Side-chain swaps in a minibinder against a Bacteroidota RING-type domain-containing protein

The target is a RING-type domain-containing protein from Bacteroidota, or possibly one domain of it.

Target sequence: MCAKSEEKIACPHCQWEPDGGQYWRCDCGFVWDTFSTGAICPACQKRHKYTMCPTCSKVSLHIDWYHNPIDLEIETLLEEVVVVPKTTRR

Starting binder sequence: GKKLSLEELKEDGDRLVDIVVKHPKIPAIFIFERLFDKLRARGYSNNFDEIMRRFIIRLREMAKKGPVSPDEMRRAFREVVAEVMREAAAQ

Computed backbone of the complex, before any changes:
């Protein structure tokens, strides 16, 4: 029985899980573990919206690597905020 | 009134930041960008869409200077709310 796996990080295409290795290269040439910095190059501070999987070579949005119920929480918030008129909220 | 609307927007900001706090492994800026993309896809109020647009820009600028704490995120959101509401009142 798995007690907890709420924030699994894995490639959305092949399910490869980052292991701490430094597999990502910024345009500036710096190589690092993108998951240790939240996709920010520590040398030039560029934010990388997309992340290539070193195993399958496919590119995806960095946030898609985080397999948890974040979309449900976002949808719940939007239901309560977006449909409420300026004068009344639910 | 405008006072009640401001308090509701403050609470919305706190709820947004609470989502970020619950998911510490996910970079905050990507959570807000995902939320903004969903907001645009669903339709949105004029004020909240503009607030989110400005907030994301502000947060990106802050993140270039270092890690951004939840309290700093709440403060920045409330500053954007004040800016948008002040401009709306001047219209």
């Amino acid at each position: 029985m798995c007690a907890k796996s709420e924030e699994k990080i894995a490639c959305p295409h092949c399910q490869w899980e980052p292991d701490g290795g430094q597999y990502w290269r910024c345009d500036c040439g710096f190589v690092w573990d993108t998951f240790s910095t939240g996709a920010i190059c520590p040398a030039c501070q560029k934010r990388h919206k997309y992340t290539m999987c070193p195993t399958c070579s496919k590119v995806s949005l960095h946030i898609d690597w985080y397999h948890n119920p974040i979309d449900l929480e976002i949808e719940t918030l939007l239901e309560e905020v977006v449909v409420v008129p300026k004068t009344t909220r639910r | 009134g405008k006072k009640l609307s401001l308090e509701e927007l403050k609470e919305d900001g706190d709820r947004l930041v609470d989502i970020v706090v619950k998911h510490p492994k996910i970079p905050a800026i990507f959570i807000f960008e995902r939320l903004f993309d969903k907001l645009r896809a669903r339709g949105y109020s004029n004020n909240f869409d503009e607030i989110m647009r400005r907030f994301i820009i502000r947060l990106r600028e802050m993140a270039k200077k270092g890690p951004v704490s939840p309290d700093e995120m709440r403060r920045a959101f409330r500053e954007v709310v004040a800016e948008v509401m002040r401009e709306a009142a001047a219209q």

All structures and binding effects described here are computed predictions, and none has been measured.

The first step, His23→Gln in a binder loop, is predicted to destabilize the complex strongly, so the starting design remains the parent sequence. The histidine hydrogen-bonds to target Glu7 and Glu73 and rests against Asn68 and Ile70. The glutamine variant cannot be placed reliably, which suggests that the ring combines packing and hydrogen bonding in a way a flexible amide cannot.

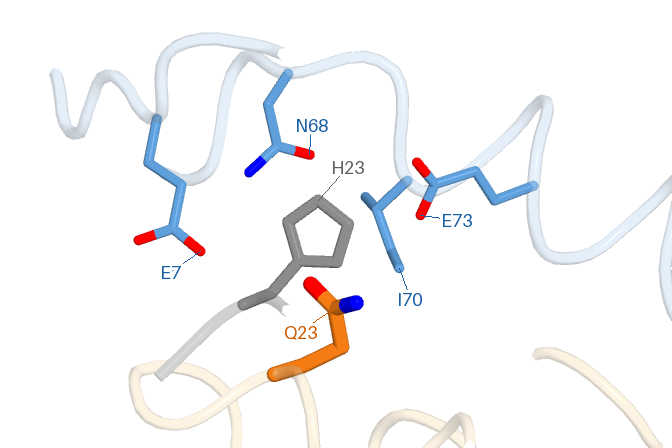
His23→Gln, with the old side chain in gray, the new one in orange, and target Glu7, Asn68, Ile70 and Glu73 in blue. The close-ups each come from a single predicted structure, whose polar contacts are dashed; the text follows the consensus of the predictions, so the two can differ.

Arg42→Lys + Tyr44→Leu is predicted to be neutral and is not kept. In binder helix 2, lysine retains the salt bridge to target Glu75 but loses the one to Glu79. Leu44, in the following loop, settles against target Val82 as binder Leu39 leaves it, so gains and losses may cancel.

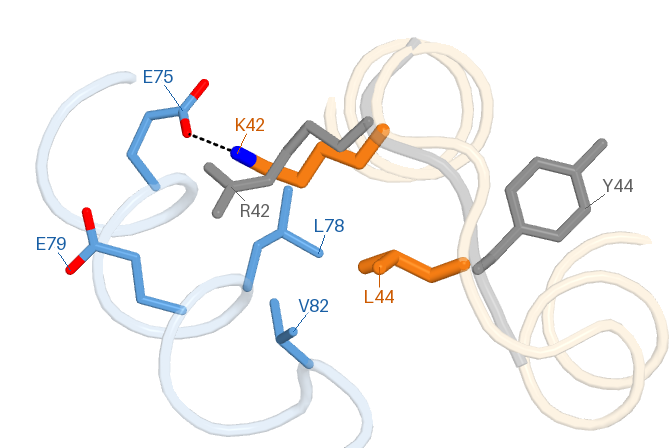
Arg42→Lys + Tyr44→Leu, with target Glu75, Leu78, Glu79 and Val82.

With Glu8→Asp in binder helix 1, predicted binding is essentially unchanged, and the parent sequence stays. The glutamate only grazes target Arg89 and the aspartate has no lasting partner, so this position probably contributes little.

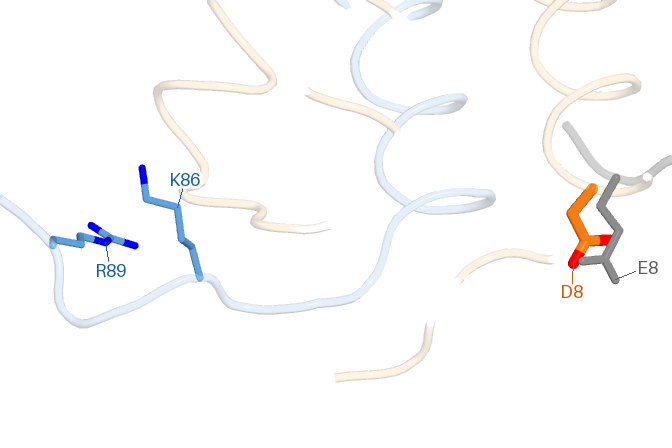
Glu8→Asp, with target Lys86 and Arg89.

Pro24→Arg has a negative predicted effect and is dropped. This binder loop proline hardly reaches target Glu7, and the variant's placement is uncertain, so contacts do not explain the result. Proline's rigidity may help shape the loop.

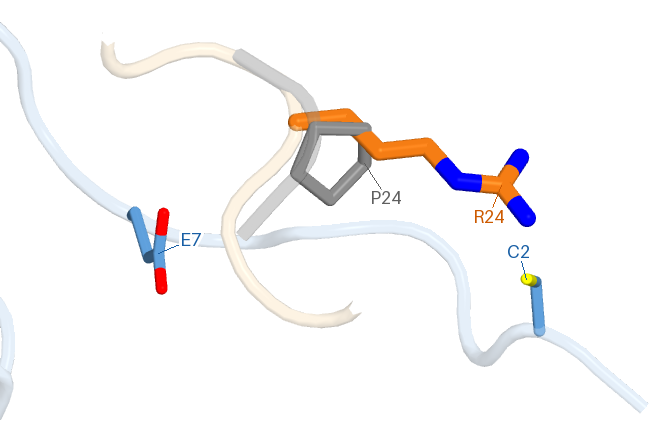
Pro24→Arg, with target Cys2 and Glu7.

Asp12→Leu in binder helix 1 is predicted to stabilize the complex and enters the parent sequence. Aspartate touches only target Val81, whereas leucine also reaches Leu77 and Leu78. A nonpolar side chain plausibly suits this hydrophobic helix face better than a carboxylate, which is costly to bury. Other contacts shift too: binder Leu4, Glu11 and Leu16 gain packing, while His23 loses its hydrogen bond to target Glu7.

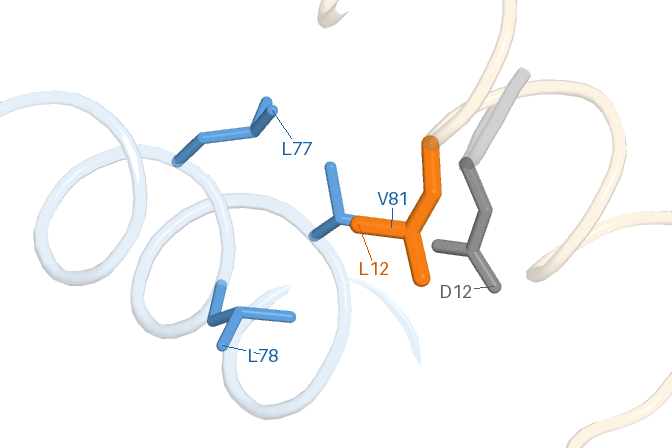
Asp12→Leu, with the old binder laid onto the new pose beside target Leu77, Leu78 and Val81.

For Ile19→Tyr + Ile26→Trp, predicted affinity decreases sharply, and both isoleucines stay. Binder Ile19 in helix 1 lies against target Glu73 and Ile74, and loop residue Ile26 against target Ile63, Tyr66 and Asn68. No dependable model of the variant complex emerges. Either large ring may crowd its site, but their effects cannot be separated.

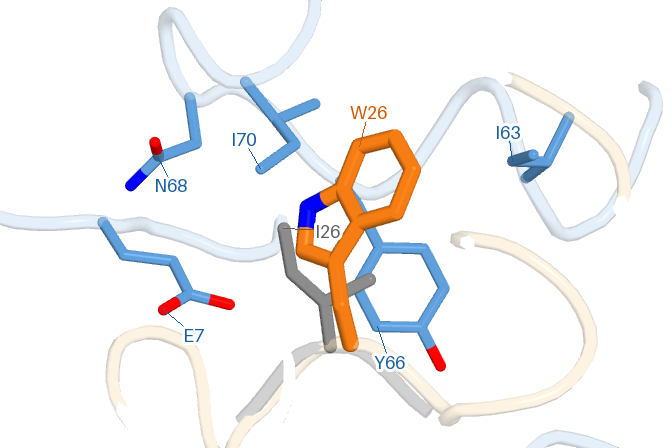
Ile26→Trp, with target Glu7, Ile63, Tyr66, Asn68 and Ile70.

The next step, Leu12→Phe + Ile19→Val, is predicted to be strongly deleterious and is discarded. Phe12 holds target Leu77 and Val81 but loses Leu78, while the shorter Val19 gives up target Ile74 and only brushes Ile70 and Glu73. Binder Leu16 also loses target Ile74, suggesting that helix 1 as a whole sits less snugly.

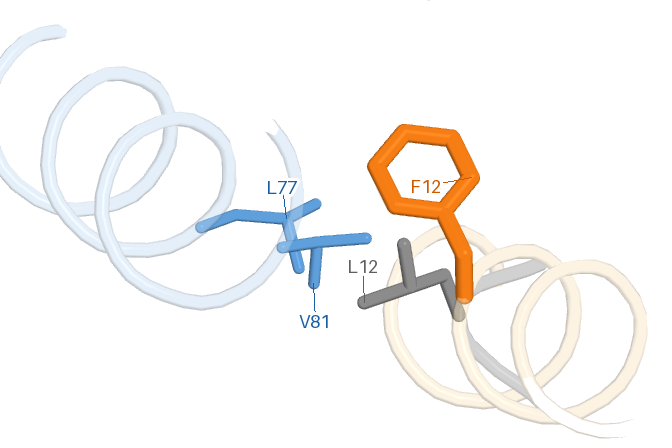
Leu12→Phe, with the old binder laid onto the new pose beside target Leu77 and Val81.

With Glu11→Leu + Glu33→Asp, predicted binding is reduced, so neither swap is retained. Binder position 11 touches target Val81 with either side chain. In helix 2, Glu33 forms salt bridges to target Arg47 and Lys49, but the shorter aspartate reaches only Lys49, which is the likelier source of the loss.

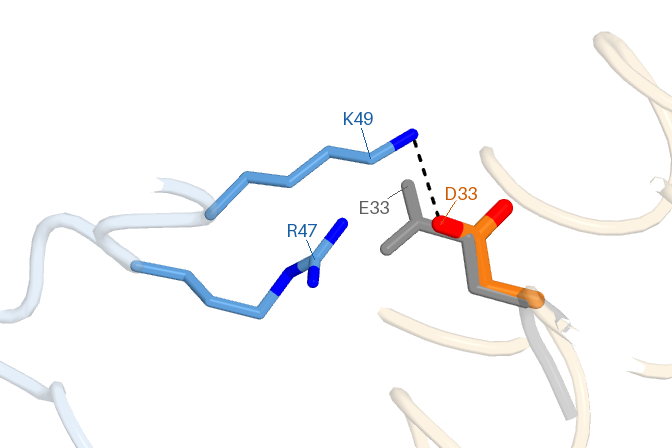
Glu33→Asp, with target Arg47 and Lys49.

For Leu16→Met + Ile56→Glu, predicted affinity increases greatly, and both swaps join the parent sequence. Met16 in helix 1 meets target Ile74 and Leu77, just as leucine does. In helix 3, Glu56 preserves the packing against target Arg47 and adds a salt bridge to it. That charge pairing is the more visible explanation, although a better methionine fit may contribute.

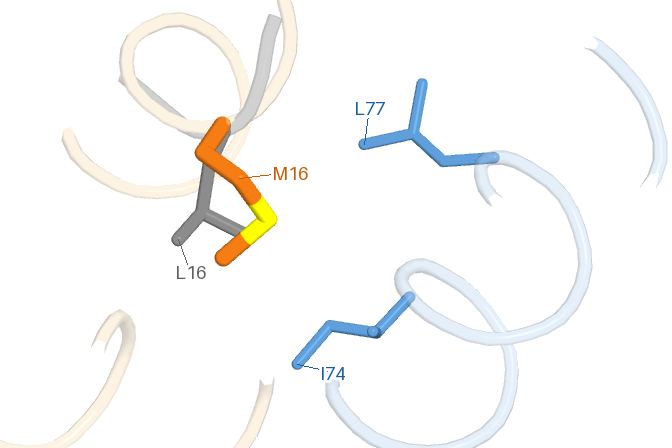
Leu16→Met, with target Ile74 and Leu77.

Lys25→Leu + Phe30→Val is predicted to destabilize the complex severely and is set aside. Phe30 in binder helix 2 spans target Ala39, Arg47, Lys49, His62 and Ile63; valine keeps only the last two and picks up Gly38. In the binder loop, Leu25 cannot make lysine's hydrogen bond to the backbone of target Glu7. Both losses may matter.

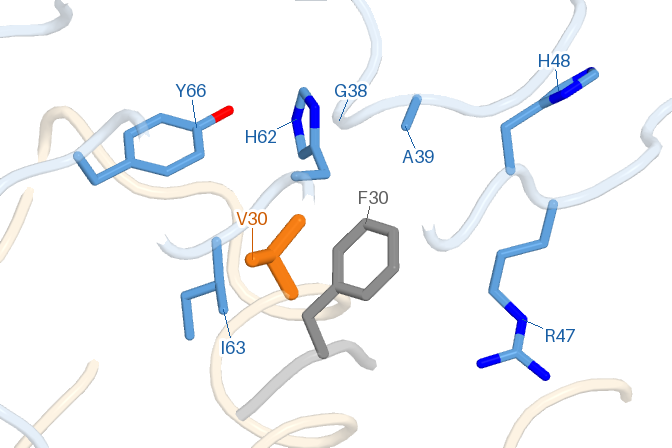
Phe30→Val, with target Gly38, Ala39, Arg47, His62 and Ile63.

The predicted effect of Ile29→Asp + Phe30→Glu is strongly negative, leaving the parent sequence in place. The original helix 2 residues both lie against target Arg47, yet neither acid holds any persistent contact, and binder Glu33 loses its bridge to that arginine. Despite its positive charge, this patch appears to need nonpolar cover.

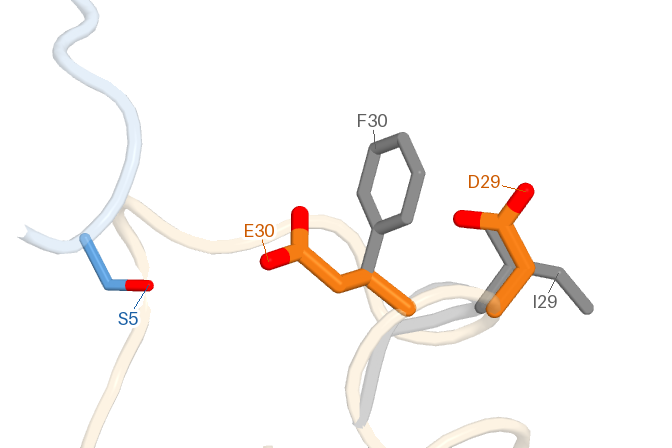
Ile29→Asp + Phe30→Glu, with the old binder laid onto the new pose and target Ser5 drawn.

Ile26→Val + Arg60→Asp is predicted to be deleterious and is not adopted. Valine keeps target Ile63 and Tyr66 but trades Asn68 for Ile70, and binder His23 loses its hydrogen bond to target Asn68. In helix 3, Asp60 lacks arginine's hydrogen bond to the backbone of target Gln45. Either missing bond could underlie the decline.

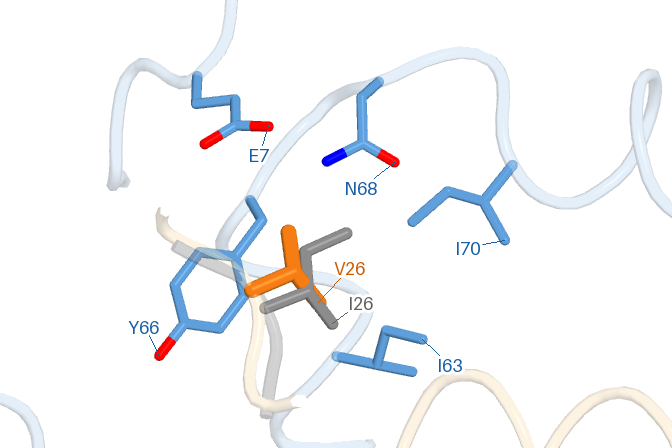
Ile26→Val, with target Ile63, Tyr66, Asn68 and Ile70.

Arg15→Lys + Lys25→Arg leaves predicted binding about the same and is not carried forward. Lys15 in helix 1 preserves the salt bridge to target Glu80 and the contact with Leu77, and adds Val81. Arg25 leans on target Glu7 instead of bonding to its backbone. Conserving both charges may explain the tolerance.

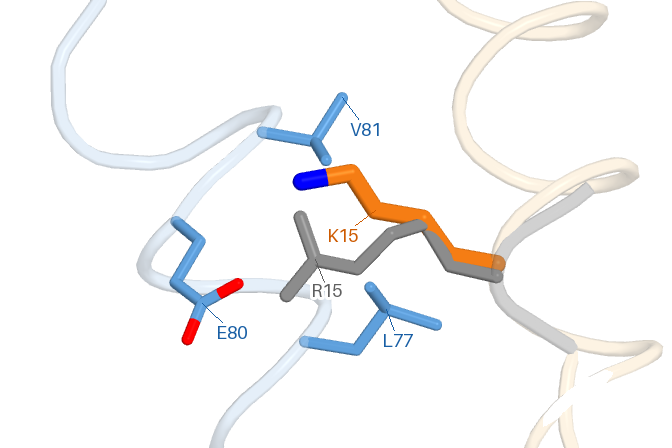
Arg15→Lys, with target Leu77, Glu80 and Val81.

With Leu12→Met + Ile31→Trp, predicted affinity decreases steeply, and the parent sequence stands. Met12 retains most of leucine's contacts, losing target Val82. In helix 2, Ile31 only skims the target, whereas tryptophan presses on its Ile70, Glu73 and Ile74. Binder Ile19 and His23 lose packing on those same residues, so the bulky ring may displace its neighbors.

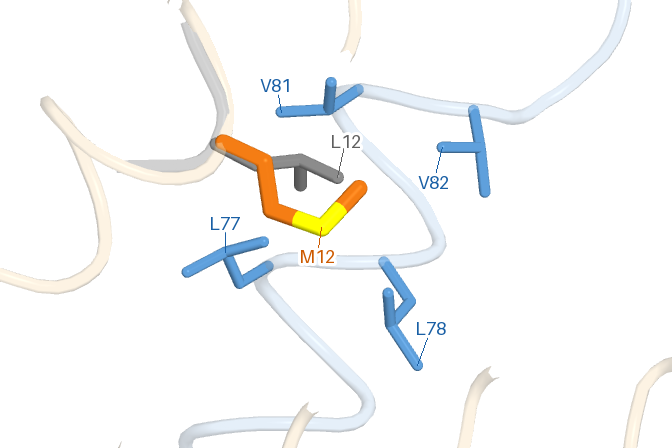
Leu12→Met, with target Leu77, Leu78, Val81 and Val82.

Ile26→Ser + Leu35→Phe is predicted to be beneficial and gives a new parent sequence. Serine gives up target Ile63 but keeps Tyr66 and hydrogen-bonds to Glu7 and Asn68. The backbones of binder Lys25 and Ser26 also bond to target Glu7. Phe35 in helix 2 retains target Ile74 and loses Leu78. The polar network seems the likelier benefit, though neither swap is tested alone.

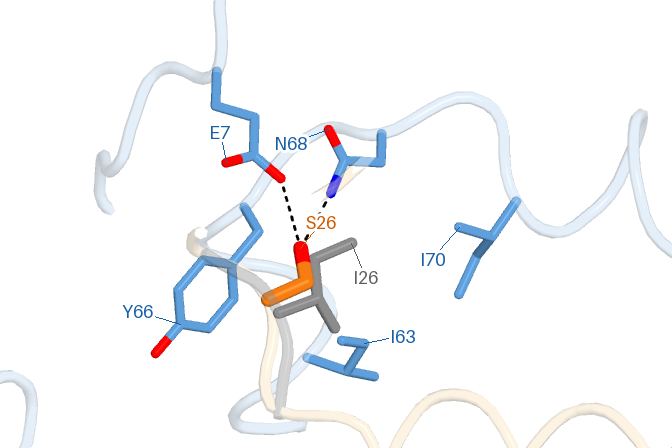
Ile26→Ser, with target Glu7, Ile63, Tyr66 and Asn68.

Glu33→Thr + Leu39→Ala has a large negative predicted effect and is dropped. In binder helix 2, Glu33 pairs with target Arg47 and Lys49, and Leu39 covers target Leu78. The variant has no trustworthy bound arrangement, but removing the charge, shrinking the hydrophobic side chain, or both could be responsible.

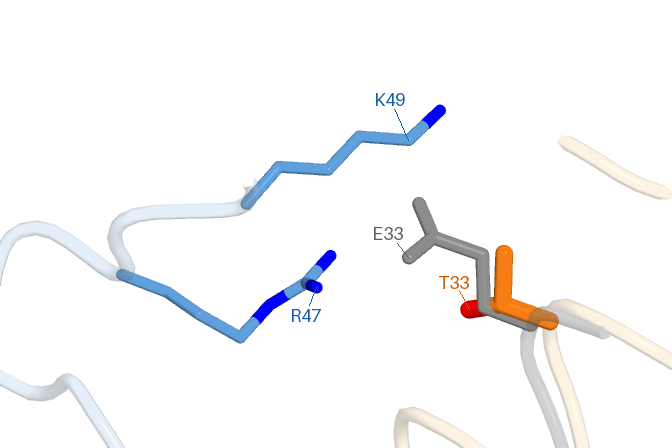
Glu33→Thr, with the variant laid onto the earlier pose beside target Arg47 and Lys49.

For Arg15→Lys + Phe30→Leu, predicted binding is greatly reduced, and neither swap is kept. Leu30 touches target Arg47, His62 and Ile63 but misses Ala39 and Lys49, and this time Lys15 loses the bridge to target Glu80. Since Lys15 is tolerated in an earlier pairing, removal of the aromatic ring is the more probable cause.

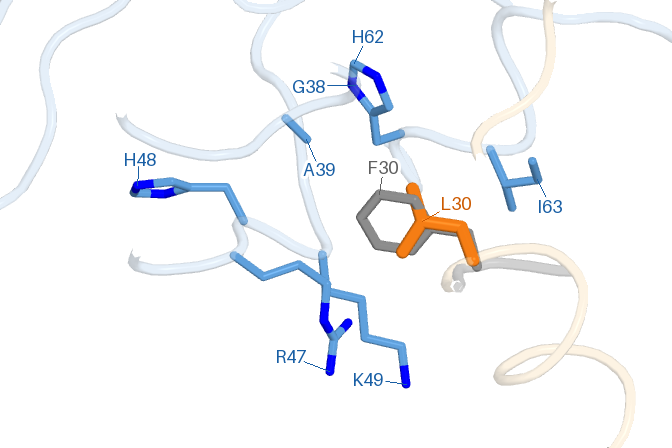
Phe30→Leu, with target Ala39, Arg47, Lys49, His62 and Ile63.

Arg42→His is predicted to be neutral, and arginine stays. Histidine replaces the salt bridge to target Glu75 with a hydrogen bond and no longer touches Leu78. Together with the lysine variant, this suggests that several polar side chains can serve here.

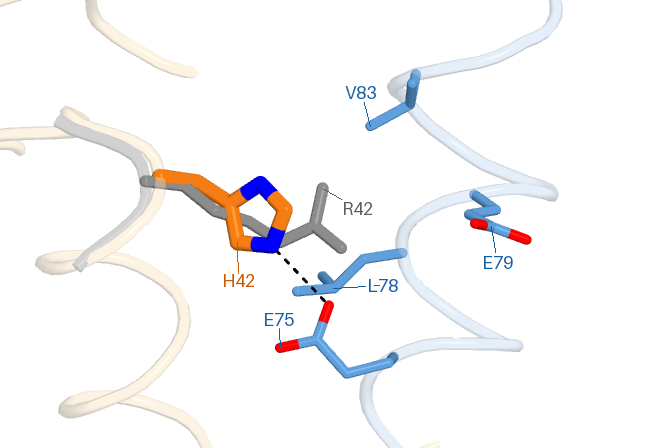
Arg42→His, with target Glu75, Leu78, Glu79 and Val83.

The best design overall carries Asp12→Leu + Leu16→Met + Ile26→Ser + Leu35→Phe + Ile56→Glu. Its predicted binding is greatly improved over the start, and its interface is modelled with confidence.

Final binder sequence: GKKLSLEELKELGDRMVDIVVKHPKSPAIFIFERFFDKLRARGYSNNFDEIMRRFEIRLREMAKKGPVSPDEMRRAFREVVAEVMREAAAQ

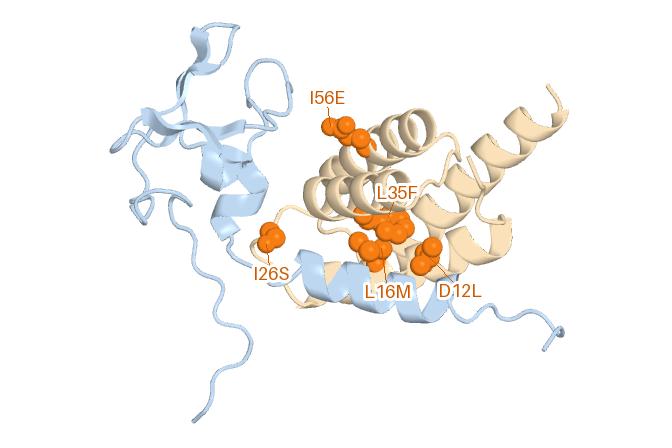
The final complex, with the target in pale blue, the binder in pale orange and side chains that differ from the start as orange spheres.

The predictions favor a binder that covers three areas of this target. Along the target helix bearing Ile74, Leu77, Leu78 and Val81, they favor nonpolar binder side chains: Leu12, whose benefit is seen in isolation, together with Met16, Ile19, Phe35 and Leu39. Around these, binder Arg15, Arg34 and Lys38 pair with the target's acids. At target Arg47 and Lys49, they favor an aromatic binder Phe30 beside nonpolar Ile29, with long acidic side chains at 33 and 56. Near target Glu7 and Asn68, they favor a binder loop with His23, Pro24 and a small hydrogen-bonding residue at 26.

Binder positions 8, 42 and 44 appear tolerant of the swaps tried. The predictions disfavor glutamine at 23 and arginine at 24. On the less direct evidence of paired swaps, they also disfavor large rings at 12, 19, 26 or 31, a smaller or acidic residue at 30, and a shortened or uncharged one at 33.